Side-chain edits in a minibinder against a Paenibacillus MarR regulator

The target is a MarR-family DNA-binding transcriptional regulator from Paenibacillus.

Target sequence: MMPEPSSESIGFLIGQTHRKMANLLSIRLREHDITTEQFSVLYRLHDEDGISQKEIAARSVKDQPTIARILDCLIRKNLVRKEINQNDRRSFQVYLTLQGREKIELMIPIENMTLQDIFGDMEAAELDMFRQIHERLQDRLGLLLEEGERS

Starting binder sequence: GEKRRRFLKLRRAVERQVKIARRKREHGKGYPSPEEAYNYFEVSFAYYTGVKIESEELREALSELARLIAEGASDEEIDRAAERFLRLVEEAL

This is the structural model for those sequences.
Amino acid sequence: MMPEPSSESIGFLIGQTHRKMANLLSIRLREHDITTEQFSVLYRLHDEDGISQKEIAARSVKDQPTIARILDCLIRKNLVRKEINQNDRRSFQVYLTLQGREKIELMIPIENMTLQDIFGDMEAAELDMFRQIHERLQDRLGLLLEEGERS
Amino acid sequence: GEKRRRFLKLRRAVERQVKIARRKREHGKGYPSPEEAYNYFEVSFAYYTGVKIESEELREALSELARLIAEGASDEEIDRAAERFLRLVEEAL
């Protein structure tokens, strides 16, 4: 039996922390006119260009309609482009444009600065423990989500 | 004005990182490399002032601050280096 933390559930606390972190990053990226969701997609493509919309959705833990909407915004801003997958005409591979690559490369240092401000005072052992707990939760959530979808 | 507000925001960021460095040293925690410390301050400078560091004197002052923080230098040495960096920034703005 898990003891109850203060007056807040741990699920609420996780959500609150995430929202505050996203809000801070959004403030710091304001001059770039990029939402944190858009930043996340650009970052995925910076990490690996030319991936499918389905793969972006999977890596972002978002549904495909949500990713499609984000990509439409990024295309309008000339930060990404789509190419039809030659092996699957109903699928698109997504690429950073030159402007998109330049923009994400300016924003990554801002994210790193922001993460240092948030986590810089934490001990290495604390961060390591947090990462280990996070990995265990992700593994468990992956299994539970698969079970729910099969039903 | 606006330049003064930008300078004050950068000063708070520098003071926050110096405070973090103090706490890490007091608790025996490892510290980031000089390069990591330099990058933090360089990005903070660009973010808050809107320009890149162009002055060699500013780069040297920043490098010294970053090195002292990474080495776990005394509070006095770090405070002096931080004050020098911030004074040069204020003069450049």
């Amino acid at each position: 039996m898990m003891p109850e933390p203060s007056s807040e559930s741990i699920g609420f606390l996780i959500g609150q922390t995430h929202r505050k972190m996203a809000n801070l990053l959004s403030i710091r990226l304001r001059e770039h006119d990029i939402t944190t969701e858009q930043f996340s997609v650009l970052y995925r493509l910076h990490d690996e260009d030319g991936i499918s919309q389905k793969e972006i959705a999977a890596r972002s833990v978002k549904d495909q309609p949500t990713i499609a909407r984000i990509l439409d915004c990024l295309i309008r801003k000339n930060l990404v482009r789509k190419e039809i997958n030659q092996n699957d005409r109903r699928s698109f591979q997504v690429y950073l444009t030159l402007q998109g690559r330049e923009k994400i490369e300016l924003m990554i240092p801002i994210e790193n600065m922001t993460l240092q401000d948030i986590f810089g005072d934490m001990e290495a052992a604390e961060l390591d423990m947090f990462r280990q707990i996070h990995e265990r939760l992700q593994d468990r959530l992956g299994l539970l989500l698969e079970e729910g979808e099969r039903s | 004005g606006e330049k003064r507000r930008r300078f004050l925001k950068l000063r708070r960021a520098v003071e926050r990182q110096v405070k973090i460095a103090r706490r890490k040293r007091e608790h025996g925690k490892g510290y980031p490399s000089p390069e990591e410390a330099y990058n933090y301050f360089e990005v903070s400078f660009a973010y808050y002032t809107g320009v890149k560091i162009e002055s060699e004197e500013l780069r040297e002052a920043l490098s010294e601050l970053a090195r002292l923080i990474a080495e776990g230098a005394s509070d006095e040495e770090i405070d002096r280096a931080a004050e020098r960096f911030l004074r040069l920034v204020e003069e450049a703005l």

Every structure and outcome here is a computed view of the interface, not a laboratory measurement.

1. R16H/K29A/Y47N is predicted to be an affinity-reducing change from the starting design, our template until a variant improves on it. In the template, R16 on helix 1 forms a salt bridge with target D117, loop residue K29 lies against target E123, and Y47 on helix 2 rests on target R28 and M113. The variant has no reliable modelled pose. Losing the charge pair or the aromatic ring could matter, but their effects cannot be separated.

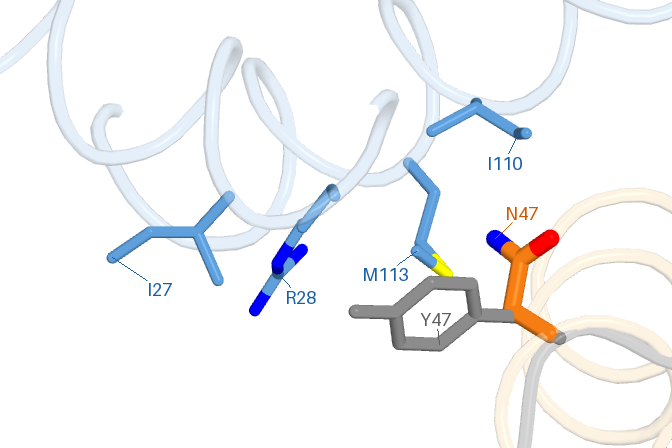
Y47N laid onto the template's pose, with the old side chain gray, the new one orange, and target I27, R28, I110 and M113 blue. Only one of the repeated predictions is pictured each time, with dashes for its possible hydrogen bonds; a bond that most other predictions lack is treated as absent in the text.

2. Predicted binding by L10F/S44M/Y47K trails that of the template. Binder L10, on helix 1, has no lasting target contact, while S44, on helix 2, grazes target M113. The variant cannot be placed with confidence. Lysine at 47 would bring a positive charge near target R28, though the bulkier residues at 10 and 44 may also contribute.

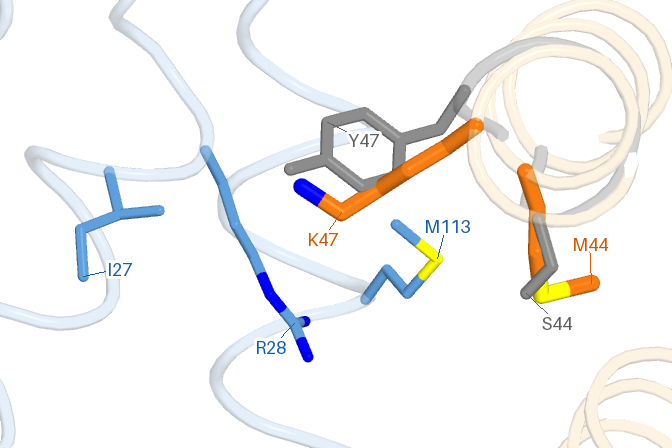
Y47K and S44M with target I27, R28 and M113.

3. Here is what G30A/V43T does to this binder: it raises predicted affinity. In the loop, G30 has no steady partner, whereas A30 brushes target Q116. On helix 2, T43 keeps valine's contacts with target P109 and M113 and adds target I110. Threonine retains a compact, branched shape, and alanine may stiffen the loop, so either edit could help. This variant becomes the template.

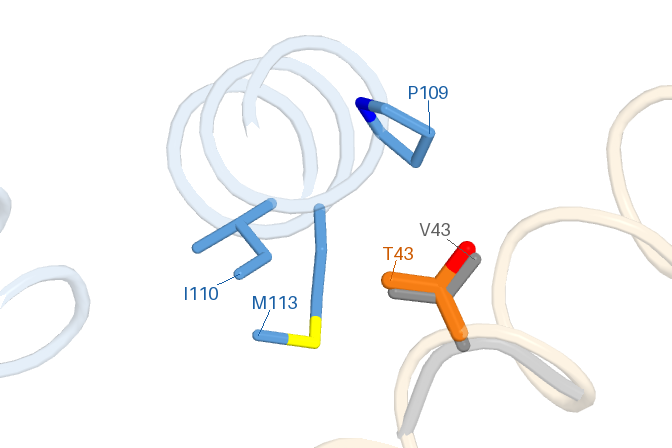
V43T with target P109, I110 and M113.

4. K24L/S44A/Y47L is a strongly affinity-reducing change in the prediction. In the template, K24 on helix 1 hydrogen-bonds to the backbone of target G120 and M122, which a leucine side chain cannot do. The variant also gives up the ring at 47 and the hydroxyl at 44, both near target M113. With no dependable pose, we cannot apportion the loss.

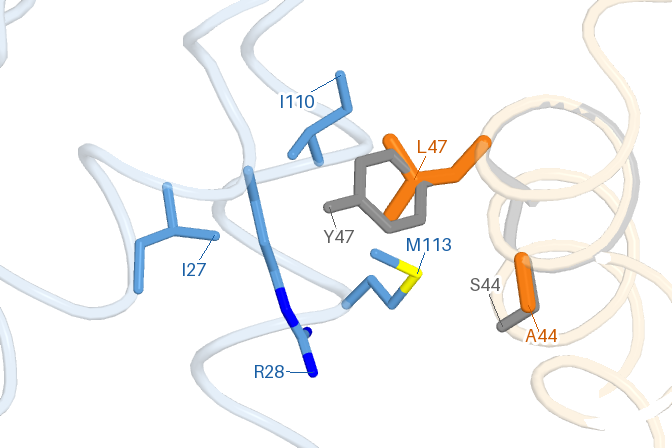
Y47L and S44A laid onto the template's pose, with target I27, R28, I110 and M113.

5. Modelled binding by Y31W resembles that of the template. Tyrosine and tryptophan at this loop position both lie against target Q116, so the larger ring appears to add nothing useful. The template keeps Y31.

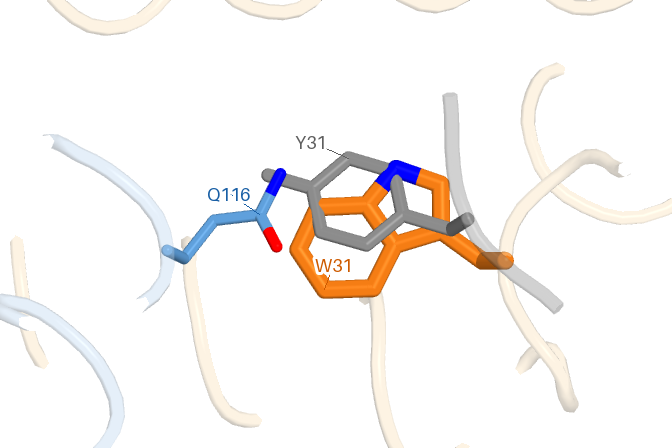
Y31W with target Q116.

6. K24L/Y31F/Y47F lowers predicted affinity sharply. The edits remove the amine with which binder K24 bonds to the target backbone, along with the hydroxyls of the rings facing target Q116 and target R28 and M113. No trustworthy pose results. K24L is shared with variant 4, which makes it a suspect, but both variants also alter Y47.

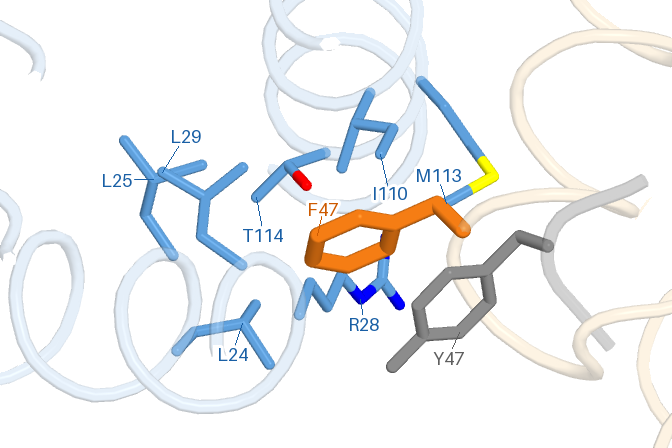
Y47F laid onto the template's pose, among target residues including L24, R28, I110 and M113.

7. Y40E is computed to be a strongly affinity-reducing change. Binder Y40, on helix 2, lies across target M113, Q116 and D117 and hydrogen-bonds to D117. Glutamate removes the broad ring and would set a negative charge beside that aspartate. The variant's pose is uncertain, so this mechanism is an inference, but the loss belongs to this edit alone.

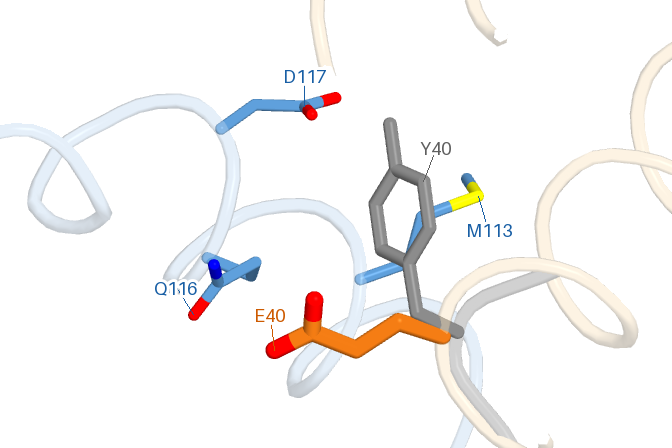
Y40E laid onto the template's pose, with target M113, Q116 and D117.

8. Predicted binding by T43Y falls far behind that of the template. Binder T43 nestles against P109, I110 and M113 on a target helix, whereas the tyrosine variant finds no convincing placement. Since both valine and threonine are accommodated here, the likely explanation is that a large ring has too little room.

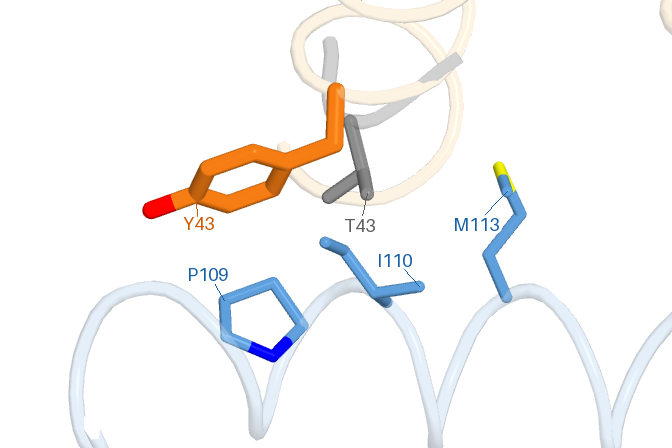
T43Y with target P109, I110 and M113.

9. Here is what R16H/K24N/Y40H does: it greatly lowers expected affinity. In the template, R16 and Y40 both engage target D117, and K24 reaches the backbone of target G120 and M122. Each replacement is shorter, and histidine is mostly uncharged at neutral pH. These polar links may therefore fail together, although there is no reliable pose to confirm it.

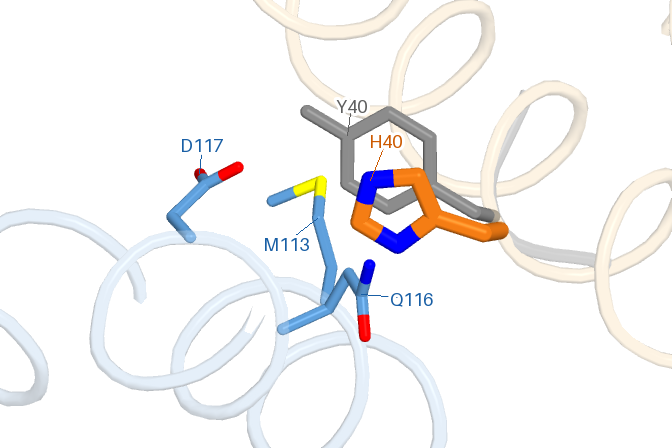
Y40H laid onto the template's pose, with target M113, Q116 and D117.

10. Y31F is predicted to be an affinity-enhancing change. Phenylalanine rests on target Q116 just as tyrosine does, so the hydroxyl seems dispensable, though the contacts do not explain the gain. The result also suggests that the loss in variant 6 comes from its other edits. F31 joins the template.

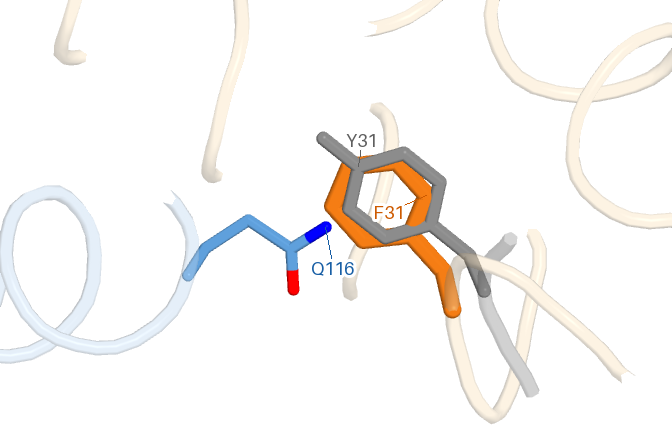
Y31F with target Q116.

11. Computed binding by L68A is about level with that of the template. Neither leucine nor alanine at this helix 3 position has a steady contact with the target, which may be why the smaller side chain is tolerated. The edit is not carried forward.

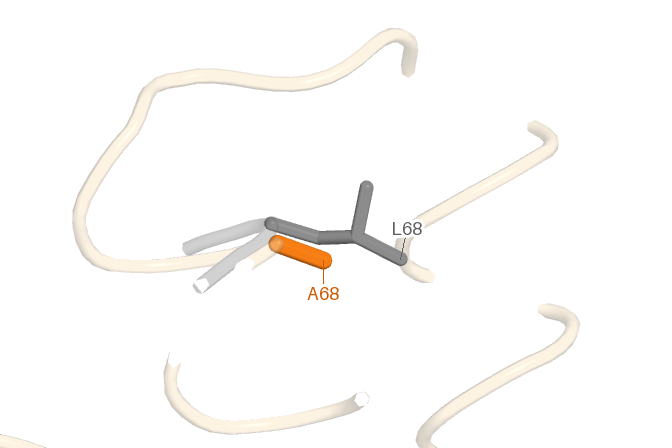
L68A, with no target residue close enough to be drawn.

12. Q17S/S44F lowers modelled affinity by a wide margin. Binder Q17, on helix 1, lies against target Q116 and hydrogen-bonds to it, and serine may be too short to do the same. At 44, phenylalanine puts a large ring where serine only skims target M113. The variant has no well-defined pose, and either lost reach or crowding could be responsible.

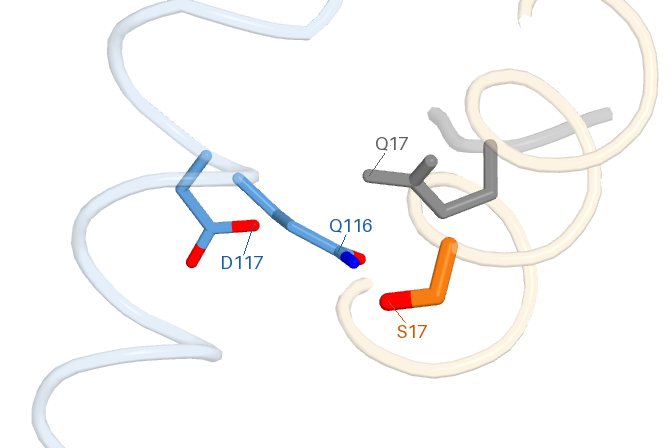
Q17S with target Q116 and D117.

13. Y40Q is a strongly affinity-reducing change in the prediction. Glutamine can donate a hydrogen bond but lacks the flat ring that tyrosine spreads over target M113, Q116 and D117, and the variant cannot be positioned reliably. Because glutamine is neutral, charge repulsion cannot account for both this result and Y40E. The tyrosine's shape and reach are the more likely common factor.

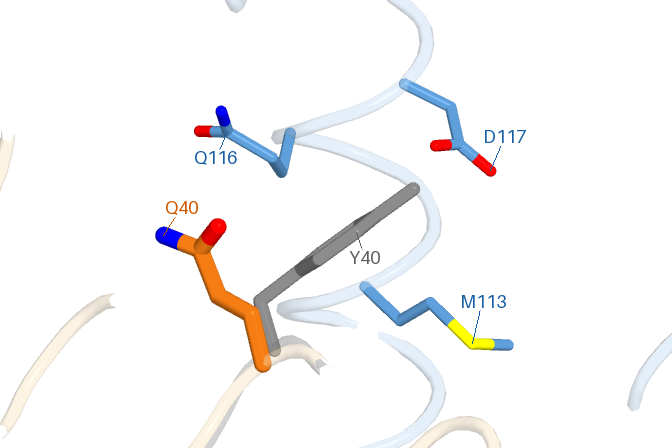
Y40Q with target M113, Q116 and D117.

14. Expected binding by H27K/Y47F trails far behind that of the template. Binder H27, in the loop, makes only glancing contact with target E123, while Y47 rests on target R28 and M113. Phenylalanine keeps the ring, yet the pose becomes uncertain. The Y47 hydroxyl may matter, as variant 6 also lacks it, but the contacts do not show why, and H27K cannot be excluded.

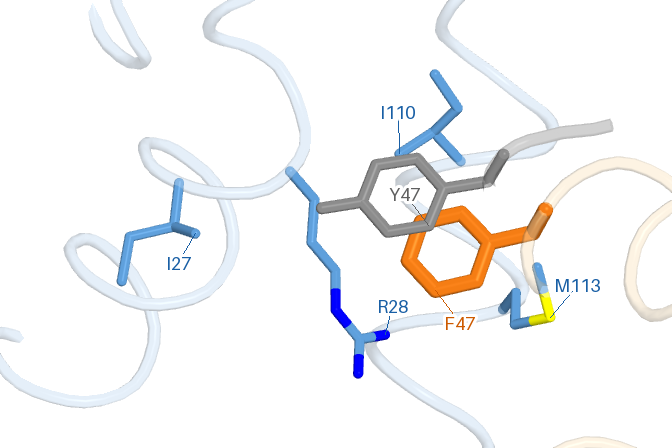
Y47F with target I27, R28, I110 and M113.

15. Here is what S44A/F45A/I69V does: it raises predicted affinity. Binder A44 grazes target M113 as serine does, and positions 45 on helix 2 and 69 on helix 3 have no steady target contact before or after. New hydrogen bonds appear elsewhere, from binder Q17 to target D117 and from binder Y48 to target R28. The smaller side chains may let the helices settle differently, though no single edit can be credited. All three enter the template.

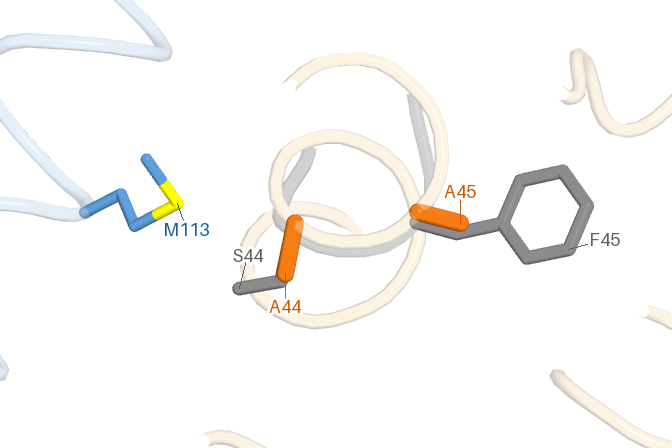
S44A and F45A with target M113.

16. F31L/A44L is modelled as a strongly affinity-reducing change. It removes the binder's aromatic ring from beside target Q116 and adds bulk near target M113, leaving no credible pose. Methionine, phenylalanine and leucine at 44 all occur in poorer variants, which suggests limited space, although each comes with other edits.

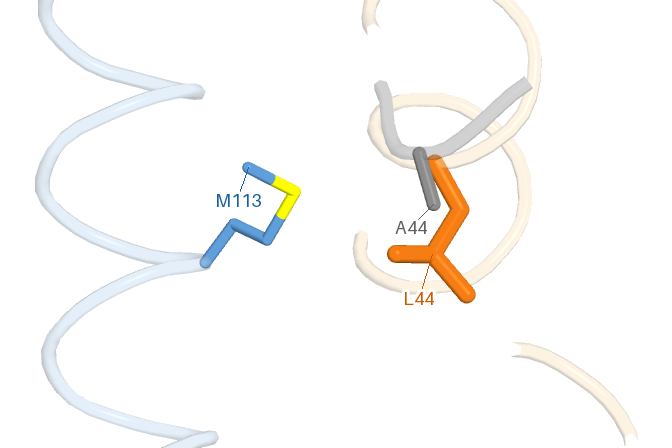
A44L with target M113.

17. Predicted binding by L10A falls far short of the template's. Neither side chain at this helix 1 position steadily touches the target, yet the hydrogen bond from binder Q17 to target D117 disappears. Leucine may support the packing that holds helix 1 in place. Compare L68A: a lack of target contact does not tell us whether a residue can be trimmed.

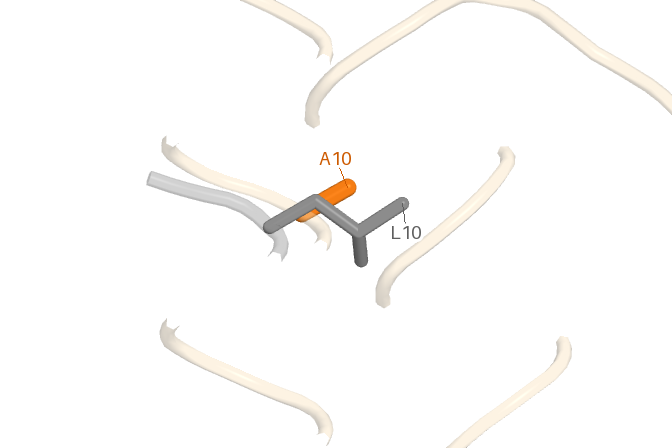
L10A, with no target residue near enough to be shown.

The best design overall is variant 15, which carries G30A/Y31F/V43T/S44A/F45A/I69V relative to the start. It is predicted to bind far better than the starting design, and its interface is modelled with confidence.

Final binder sequence: GEKRRRFLKLRRAVERQVKIARRKREHGKAFPSPEEAYNYFETAAAYYTGVKIESEELREALSELARLVAEGASDEEIDRAAERFLRLVEEAL

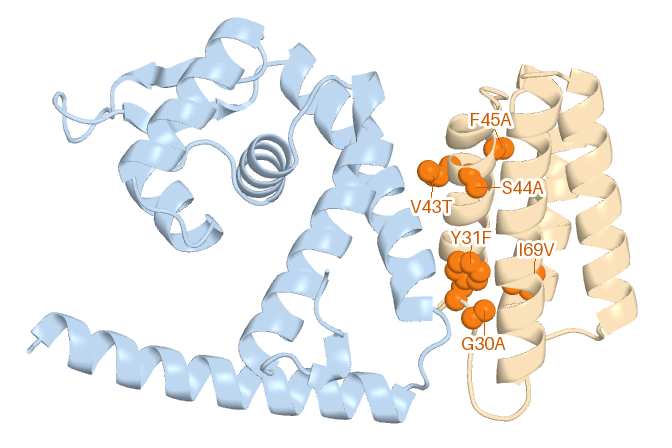
The whole final complex, with the target pale blue, the binder pale orange, and side chains that differ from the start as orange spheres.

What does this target want from a binder? On helix 1, the predictions favor long polar side chains facing an acidic stretch of the target. Binder R16 and R23 form salt bridges with target D117 and D121, respectively, although R16 also lies near the like charge of target R28. Binder Q17 hydrogen-bonds to target Q116 and D117, and binder K24 to the backbone of target G120 and M122. Among them, I20 provides nonpolar packing against target G120 and D121. None of these positions is edited alone, so their individual weights are unknown.

On helix 2, the predictions most clearly favor tyrosine at 40, covering target M113, Q116 and D117, and a compact residue such as threonine at 43, against target P109, I110 and M113. Combined edits also point to tyrosine at 47 and a small residue at 44, while binder Y48 supplies a hydrogen bond to target R28. In the loop, phenylalanine is the preferred ring at 31, beside target Q116, to which the backbone of binder A30 also hydrogen-bonds.

The predictions argue against replacing Y40, placing a large ring at 43 or trimming L10, even though L10 has no steady target contact. Less directly, they also disfavor adding bulk at 44 and giving up K24 or Y47.